The target is a tail assembly chaperone, or possibly one domain of it, and the binder is an 89-residue helical miniprotein.

Target sequence: MAAKNDDLRVGYDIVFADGATRKIKPLTIRQLRSFMKVMDKMQDLDTEDTTQSMSDEDIDNMVEAAAIALSKVDKELSEDSDALEDALDLRCFGALMAASMGNDPNLDQ

Starting binder: MSEEKKEKLRKKIEKILKKIGEVVNIGVKKFIRKMRGLSIEELELLLEFLKIVENILKEAQKSGDEERERQIKAAKFLLRILIKYFFSQ

Structure prediction before any mutation:
Amino acid sequence: MAAKNDDLRVGYDIVFADGATRKIKPLTIRQLRSFMKVMDKMQDLDTEDTTQSMSDEDIDNMVEAAAIALSKVDKELSEDSDALEDALDLRCFGALMAASMGNDPNLDQ
Amino acid sequence: MSEEKKEKLRKKIEKILKKIGEVVNIGVKKFIRKMRGLSIEELELLLEFLKIVENILKEAQKSGDEERERQIKAAKFLLRILIKYFFSQ
Repeated sequence: MAAKNDDLRVGYDIVFADGATRKIKPLTIRQLRSFMKVMDKMQDLDTEDTTQSMSDEDIDNMVEAAAIALSKVDKELSEDSDALEDALDLRCFGALMAASMGNDPNLDQ
Repeated sequence: MSEEKKEKLRKKIEKILKKIGEVVNIGVKKFIRKMRGLSIEELELLLEFLKIVENILKEAQKSGDEERERQIKAAKFLLRILIKYFFSQ
């Protein structure tokens, strides 16, 4: 009857595009600071303009945000941007972002 | 029926988009127009993604000012990715 320290925080299992399942917990404060800086890079994009295409910079920002979120869960993946791009799809990215902010990615089922 | 399922999905998406539009300015009318060209698979993915955004925004409205700002930024980030993924290709 032993409590595990990592079981004290809520985590959400997310299936990635590489087929692996990873348990994602809310970001620590250190992670959150870096995460919000990445999000600020995309604040200059016009969300009302539906004609803008996905650029390499947009993809790099997505990968950087995901790397921050995975840095304590799968450090090796978080440090390999090519592998991370192969592990991400839109569905798991949305879930990863929600879980990172402390929100249940499966809510409202 | 494939078309009946698409219309059901579109109605669900429209309801969520209008709720999101109350908090974040996203061009709801343009979004609704653009989604008419999406397949069932694309509509299902879009619906799933928008439910995540809606949940983030619902939690933001219950949060203090600093947490609310962070949640809104995350929702905007996801919406930008969604728009570029579904509508600019």

The site combines a methionine-rich helical surface, including target Met36, Met39, Phe93, Met97 and Met101, with a long, largely polar loop running from target Met42 to Met54. The starting binder meets it mainly through its third and fourth helices. All structures and effects described here come from a prediction model, so real binding may differ. Each mutant is made from, and compared with, the best design so far, called the incumbent.

Problem: Binder Gly27, in a loop, only grazes target Glu48. Compared with the incumbent, does G27K improve predicted binding?

Solution: Yes, it improves, and G27K is kept. Lys27 merely brushes target Thr47 and Glu48, but binder Lys30 gains a salt bridge to that glutamate, and binder Ile26 and Phe31 also meet the target loop. The benefit may therefore be indirect.

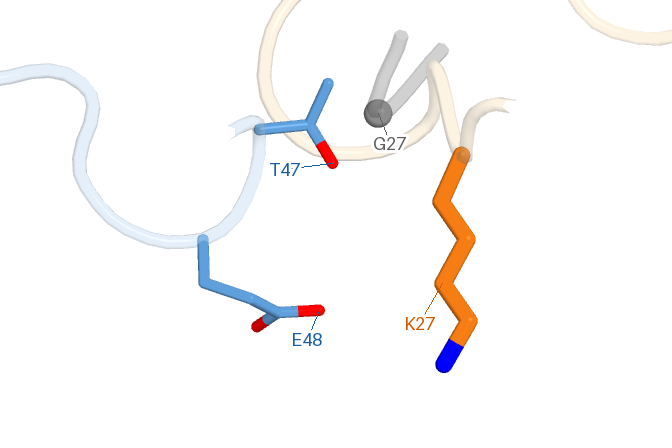
G27K beside target Thr47 and Glu48, with the old side chain gray, the new one orange and target residues blue. Dashes in these pictures mark polar contacts in a single prediction; the discussion ignores those that don't recur across predictions.

Problem: In the fourth helix, binder Phe77 nestles among target Met39, Met42, Asn61, Met62, Phe93 and Met97, while binder Phe87 skims target Thr50. True or false: F77H+F87L strengthens predicted binding.

Solution: False; it weakens. His77 keeps target Met39 and hydrogen-bonds to Asp40 but leaves the rest of the pocket, while Leu87 meets target Thr51. Lost hydrophobic burial is a plausible cause, though the two replacements cannot be separated here.

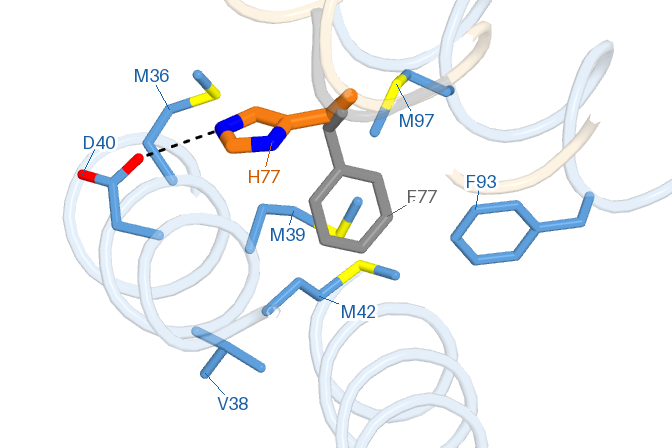
F77H with target Met39, Asp40, Met42, Phe93 and Met97.

Problem: Binder Glu67, in the fourth helix, lies just within reach of target Met101. Is E67D expected to increase affinity?

Solution: No; a decrease is expected. Asp67 makes no lasting target contact. So faint a loss explains little, although aspartate's poorer fit in helices could contribute.

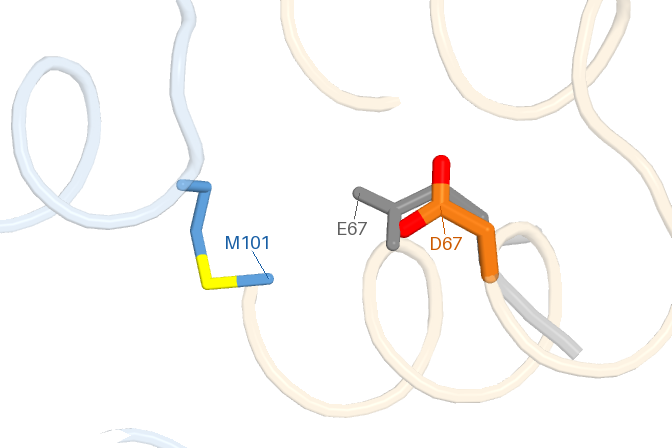
E67D near target Met101.

Problem: Binder Lys76, in the fourth helix, lightly touches target Leu45. A colleague thinks K76I binds more poorly than the incumbent. Does the prediction agree?

Solution: No, predicted binding is stronger, and K76I is carried forward. Ile76 rests against target Gln43 and Leu45. Its branched hydrocarbon probably gives the target leucine a better partner than a flexible, charged lysine does.

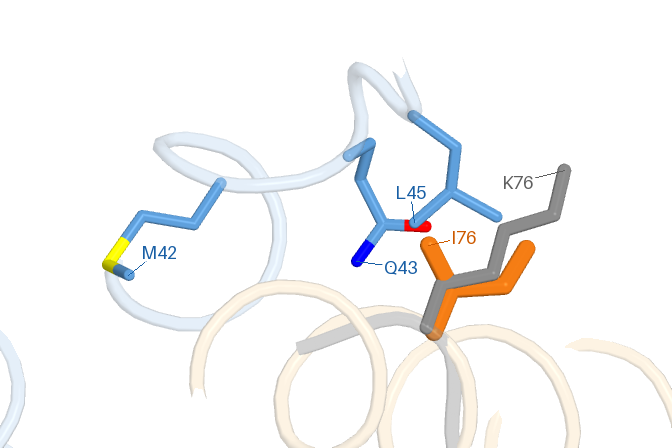
K76I with target Met42, Gln43 and Leu45.

Problem: Binder Arg80, in the fourth helix, lies against target Met42 and Asp44, hydrogen-bonds to the latter's backbone, and forms salt bridges with Asp44 and Asp58. Does R80K improve modelled binding over the incumbent?

Solution: No, it is on a par, and Arg80 stays. Lys80 retains the packing and backbone bond without the salt bridges, suggesting that those bridges are dispensable.

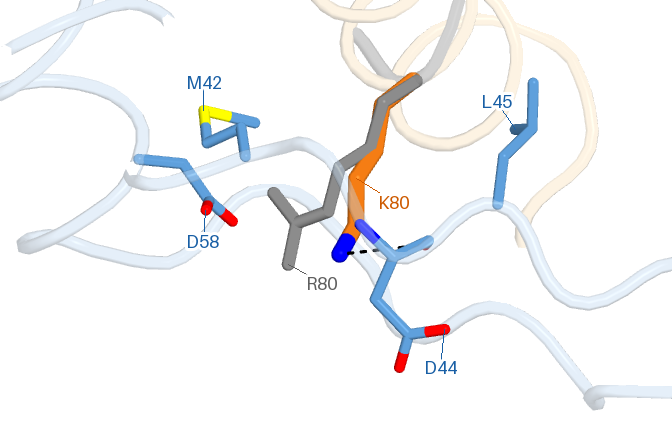
R80K with target Met42, Asp44 and Asp58.

Problem: Binder Glu48, in the third helix, leans on target Arg91. True or false: E48Q strengthens computed binding.

Solution: False; it is essentially unchanged, so the incumbent stands. Gln48 only grazes the arginine. Neither the charge nor the close contact seems to contribute much.

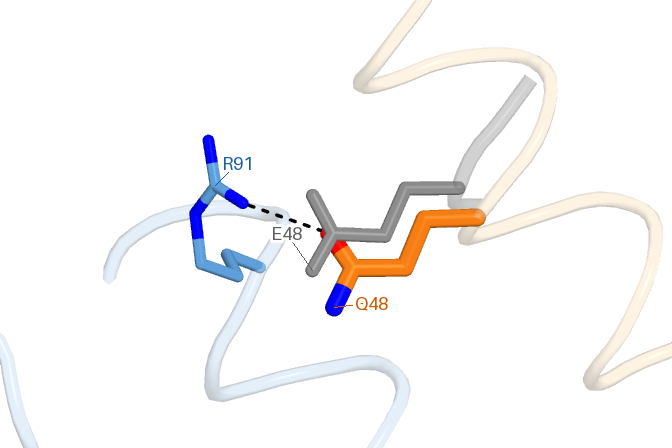
E48Q beside target Arg91.

Problem: In the fourth helix, binder Ile76 contacts target Gln43 and Leu45, and binder Leu79 shares that leucine. Is I76R+L79Y expected to raise affinity?

Solution: No; a drop is expected. Arg76 keeps both partners and adds a hydrogen bond to target Gln43, but Tyr79 loses steady contact, and binder Arg80 gives up its bridge to target Asp58. The target leucine may prefer aliphatic neighbours, though either replacement could be responsible.

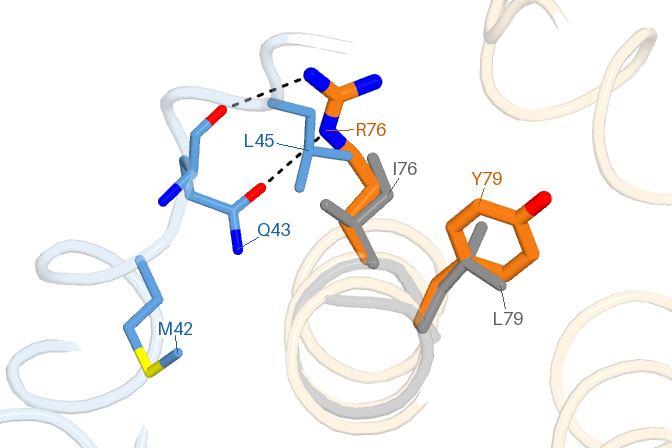
I76R+L79Y with target Met42, Gln43 and Leu45.

Problem: Binder Ile52, in the third helix, sits over target Gly94. Your colleague suspects that I52Y binds less well than the incumbent. Is that the prediction?

Solution: No, predicted binding is comparable, and Ile52 remains. Tyr52 keeps target Gly94 and extends to Ala95, Pro105 and Leu107. There is apparently room for a ring, but wider contact brings no clear reward.

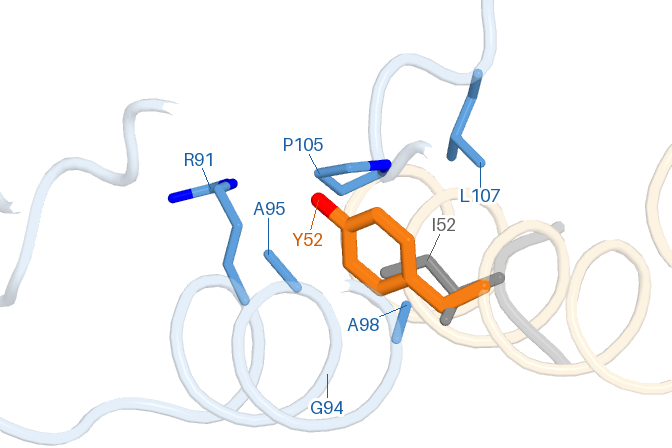
I52Y with target Gly94, Ala95, Pro105 and Leu107.

Problem: Binder Arg70, in the fourth helix, stretches across target Leu32 and Met36. Against the incumbent, does R70A improve predicted binding?

Solution: No, it declines. Ala70 touches only target Met36, and binder Gln71 loses its hydrogen bond to the backbone of target Met101. Arginine's long stem probably serves as a hydrophobic cover that alanine cannot supply.

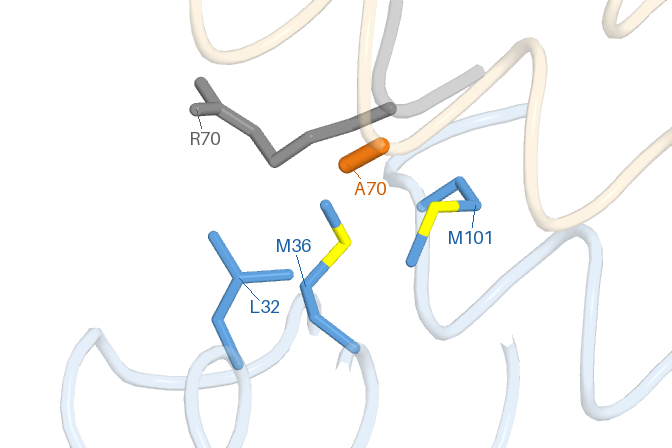
R70A with target Leu32, Met36 and Met101.

Problem: Binder Lys73, in the fourth helix, contacts target Met36 and Gln43, forms a salt bridge with Asp40, and hydrogen-bonds through its own backbone to Gln43. True or false: K73S strengthens modelled binding.

Solution: False; it becomes much weaker. Ser73 keeps only the backbone bond. Lysine likely does two jobs, packing with its stem and pairing charges with its tip, and serine removes both.

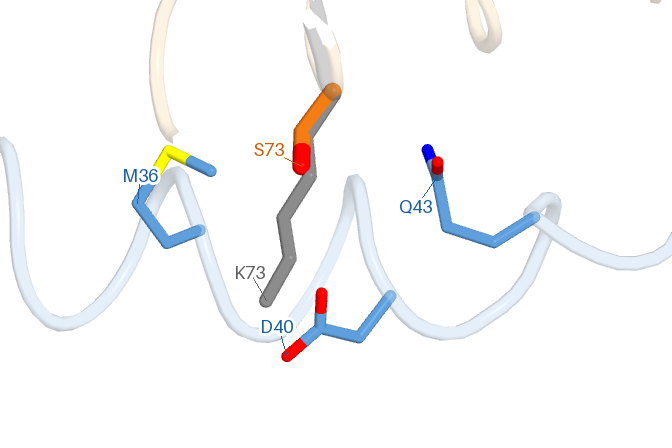
K73S with target Met36, Asp40 and Gln43.

Problem: Binder Lys11, in the first helix, has no persistent target contact. Is K11R expected to increase affinity?

Solution: Yes, an increase is expected, and K11R joins the incumbent. Arg11 is also away from the target. Elsewhere, binder Phe77 regains target Met97, and contacts along the target loop are reshuffled. These shifts offer no clear explanation for the gain.

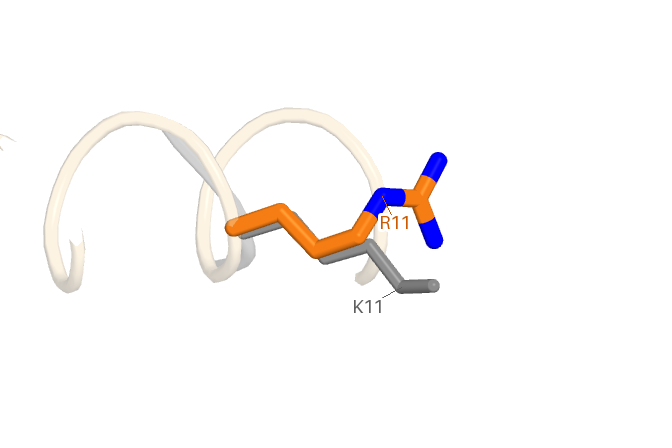
K11R, with no target residue close enough to be drawn.

Problem: Binder Ile83, in the fourth helix, brushes target Leu45, Asp46, Thr47 and Gln52. A colleague believes I83R binds more poorly than the incumbent. Does the model concur?

Solution: Yes, predicted binding is far weaker. Arg83 hydrogen-bonds to the backbone of target Asp46 but forms no salt bridge. The surrounding loop may accommodate a compact nonpolar group better than a long charged one, despite the nearby acid.

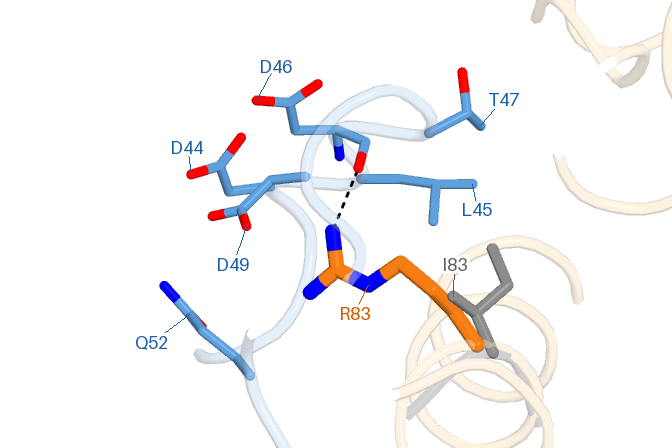
I83R with target Leu45, Asp46, Thr47 and Gln52.

Problem: Binder Lys30, in the second helix, lies against target Glu48 and Thr50, engaging the glutamate through a salt bridge and a hydrogen bond to its backbone. Does K30E improve computed binding relative to the incumbent?

Solution: No, it declines sharply. Glu30 loses those interactions and just skims target Thr47. Reversing the charge probably turns attraction to this acidic loop into repulsion.

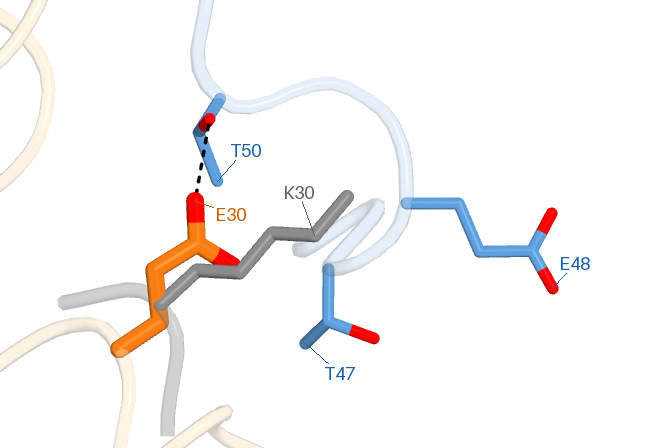
K30E with target Thr47, Glu48 and Thr50.

Problem: Binder Phe77 now sits among target Met39, Met42, Phe93 and Met97. True or false: F77I strengthens predicted binding.

Solution: False; it gets far weaker. Ile77 reaches only target Met39. Like histidine earlier, it misses the rest of the pocket, suggesting that the position needs phenylalanine's size and shape as well as its hydrophobicity.

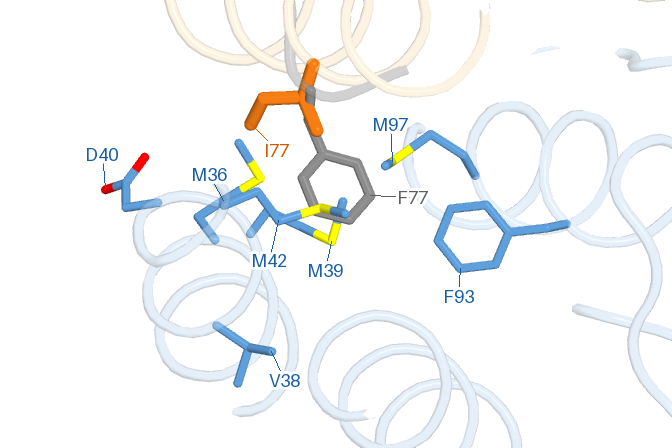
F77I with target Met39, Met42, Phe93 and Met97.

Problem: In the incumbent carrying K11R, binder Arg70 still spans target Leu32 and Met36. Is R70A expected to increase affinity in this setting?

Solution: No; a large decrease is expected. Ala70 again keeps target Met36 and loses Leu32. The repeat supports the idea that reach matters here.

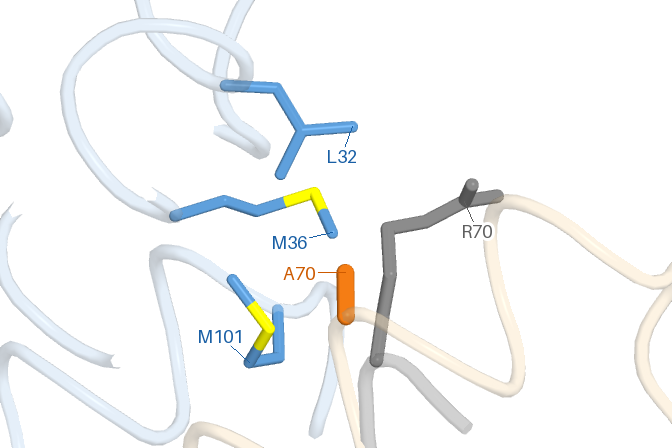
R70A in the K11R background, with target Leu32, Met36 and Met101.

Problem: R70V puts a branched side chain where binder Arg70 covers target Leu32 and Met36. Your colleague expects poorer binding than the incumbent's. Does the prediction bear this out?

Solution: Yes, modelled binding is much poorer. Val70 contacts target Met36 and Met101 but, like alanine, falls short of Leu32. Added hydrophobic bulk apparently cannot substitute for length, although both replacements also remove a positive charge.

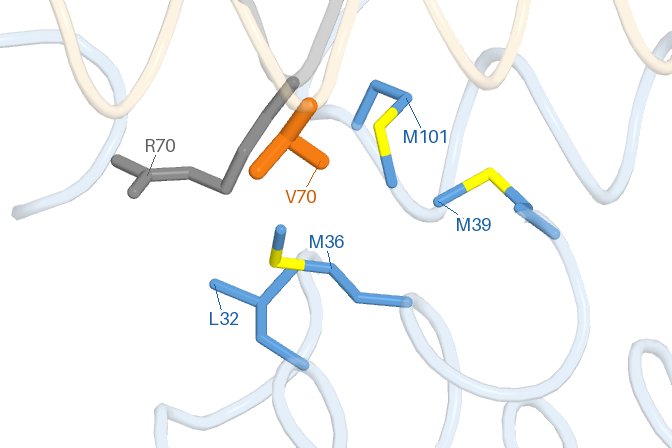
R70V with target Leu32, Met36 and Met101.

Problem: In the third helix, binder Phe49 rests on target Leu90 and Gly94, and binder Ile56 on target Ala98. Compared with the incumbent, does F49N+I56N improve predicted binding?

Solution: Yes, it improves, and both replacements are kept. Asn49 only grazes target Leu90 and Gly94, while Asn56 hydrogen-bonds to target Asn103. Binder Ile52 takes over target Ala98, and binder Lys51 meets target Leu107. The helix may settle more comfortably with smaller, polar side chains, but neither replacement can be credited alone.

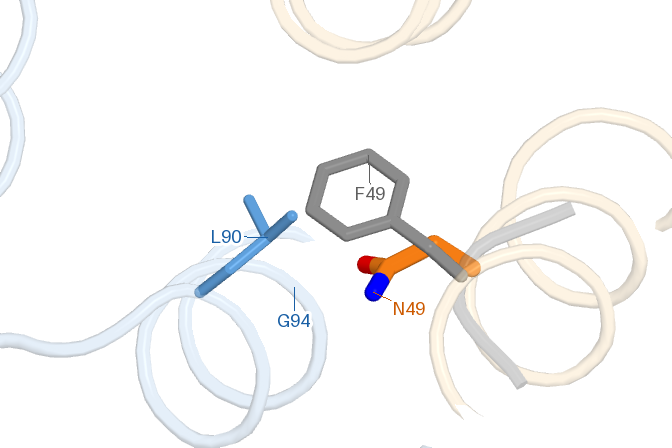
F49N with target Leu90 and Gly94.

Problem: Binder Lys84, in the fourth helix, touches target Met54 and forms a salt bridge with Asp58. True or false: K84R strengthens computed binding.

Solution: False; it stays about the same, and Lys84 is retained. Arg84 keeps both partners, adds a bridge to target Asp46, hydrogen-bonds to Gln52 and touches Ser53. Binder Ile81 meanwhile loses target Phe93, which may offset the additions.

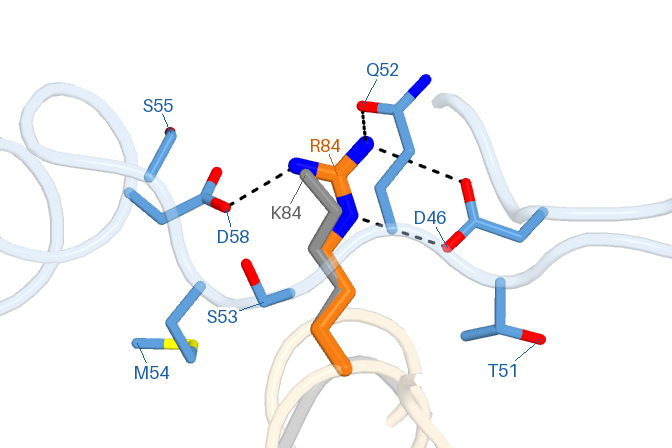
K84R with target Asp46, Gln52, Ser53, Met54 and Asp58.

Problem: Binder Glu67 still skims target Met101, and binder Lys84 still engages target Met54 and Asp58. Is E67D+K84R expected to raise affinity?

Solution: No change is expected, so the incumbent holds. Asp67 has no stable contact, and Arg84 forms much the same network as before. The earlier cost of E67D is not evident here, so it may depend on the background.

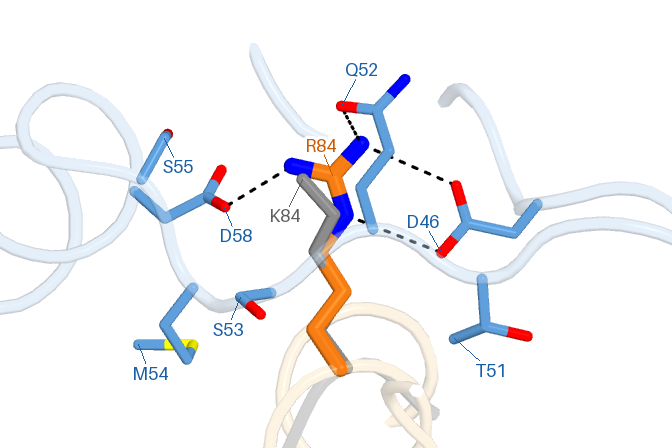
K84R in the E67D+K84R mutant, with target Asp46, Gln52, Met54 and Asp58.

The best design overall is K11R+G27K+F49N+I56N+K76I. It is predicted to bind far better than the starting binder, and its interface is modelled with confidence.

Final binder: MSEEKKEKLRRKIEKILKKIGEVVNIKVKKFIRKMRGLSIEELELLLENLKIVENNLKEAQKSGDEERERQIKAAIFLLRILIKYFFSQ

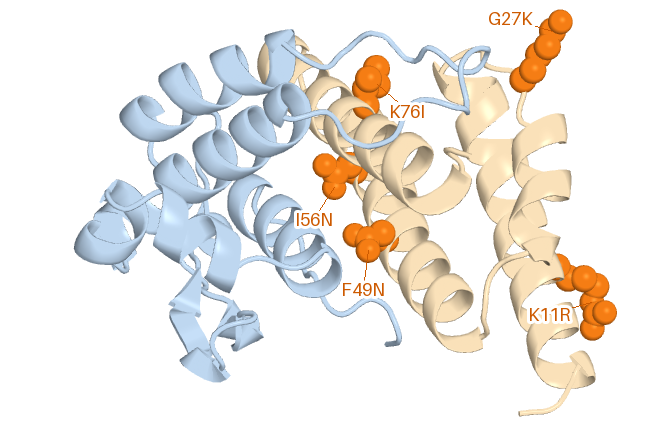
The final complex, with the target pale blue, the binder pale orange and side chains that differ from the start as orange spheres.

The predictions favor a binder anchored by its fourth helix. Binder position 77 wants a large hydrophobic ring among target Met39, Met42, Phe93 and Met97, supported by binder Leu78 and Ile81. Long, basic side chains suit binder position 70, reaching target Leu32 and Met36, and position 73, covering target Met36 while pairing with Asp40.

Along the target's acidic loop, the predictions favor isoleucine at binder positions 76 and 83 and lysine at 27 and 30, although Lys30 ends up bonded to the backbone of target Thr47 instead of Glu48. Lysine and arginine serve about equally at binder positions 80 and 84. The third helix is more accommodating, tolerating Gln48 or Tyr52 and benefiting from Asn49 and Asn56 as a pair. Binder Arg11 is favored for reasons that remain unclear.

The changes to avoid are shortening binder side chains 70, 73 or 77, placing an acid at 30, and putting arginine at 83. Extra contacts alone are a poor guide, since both I52Y and K84R add them without improving predicted binding.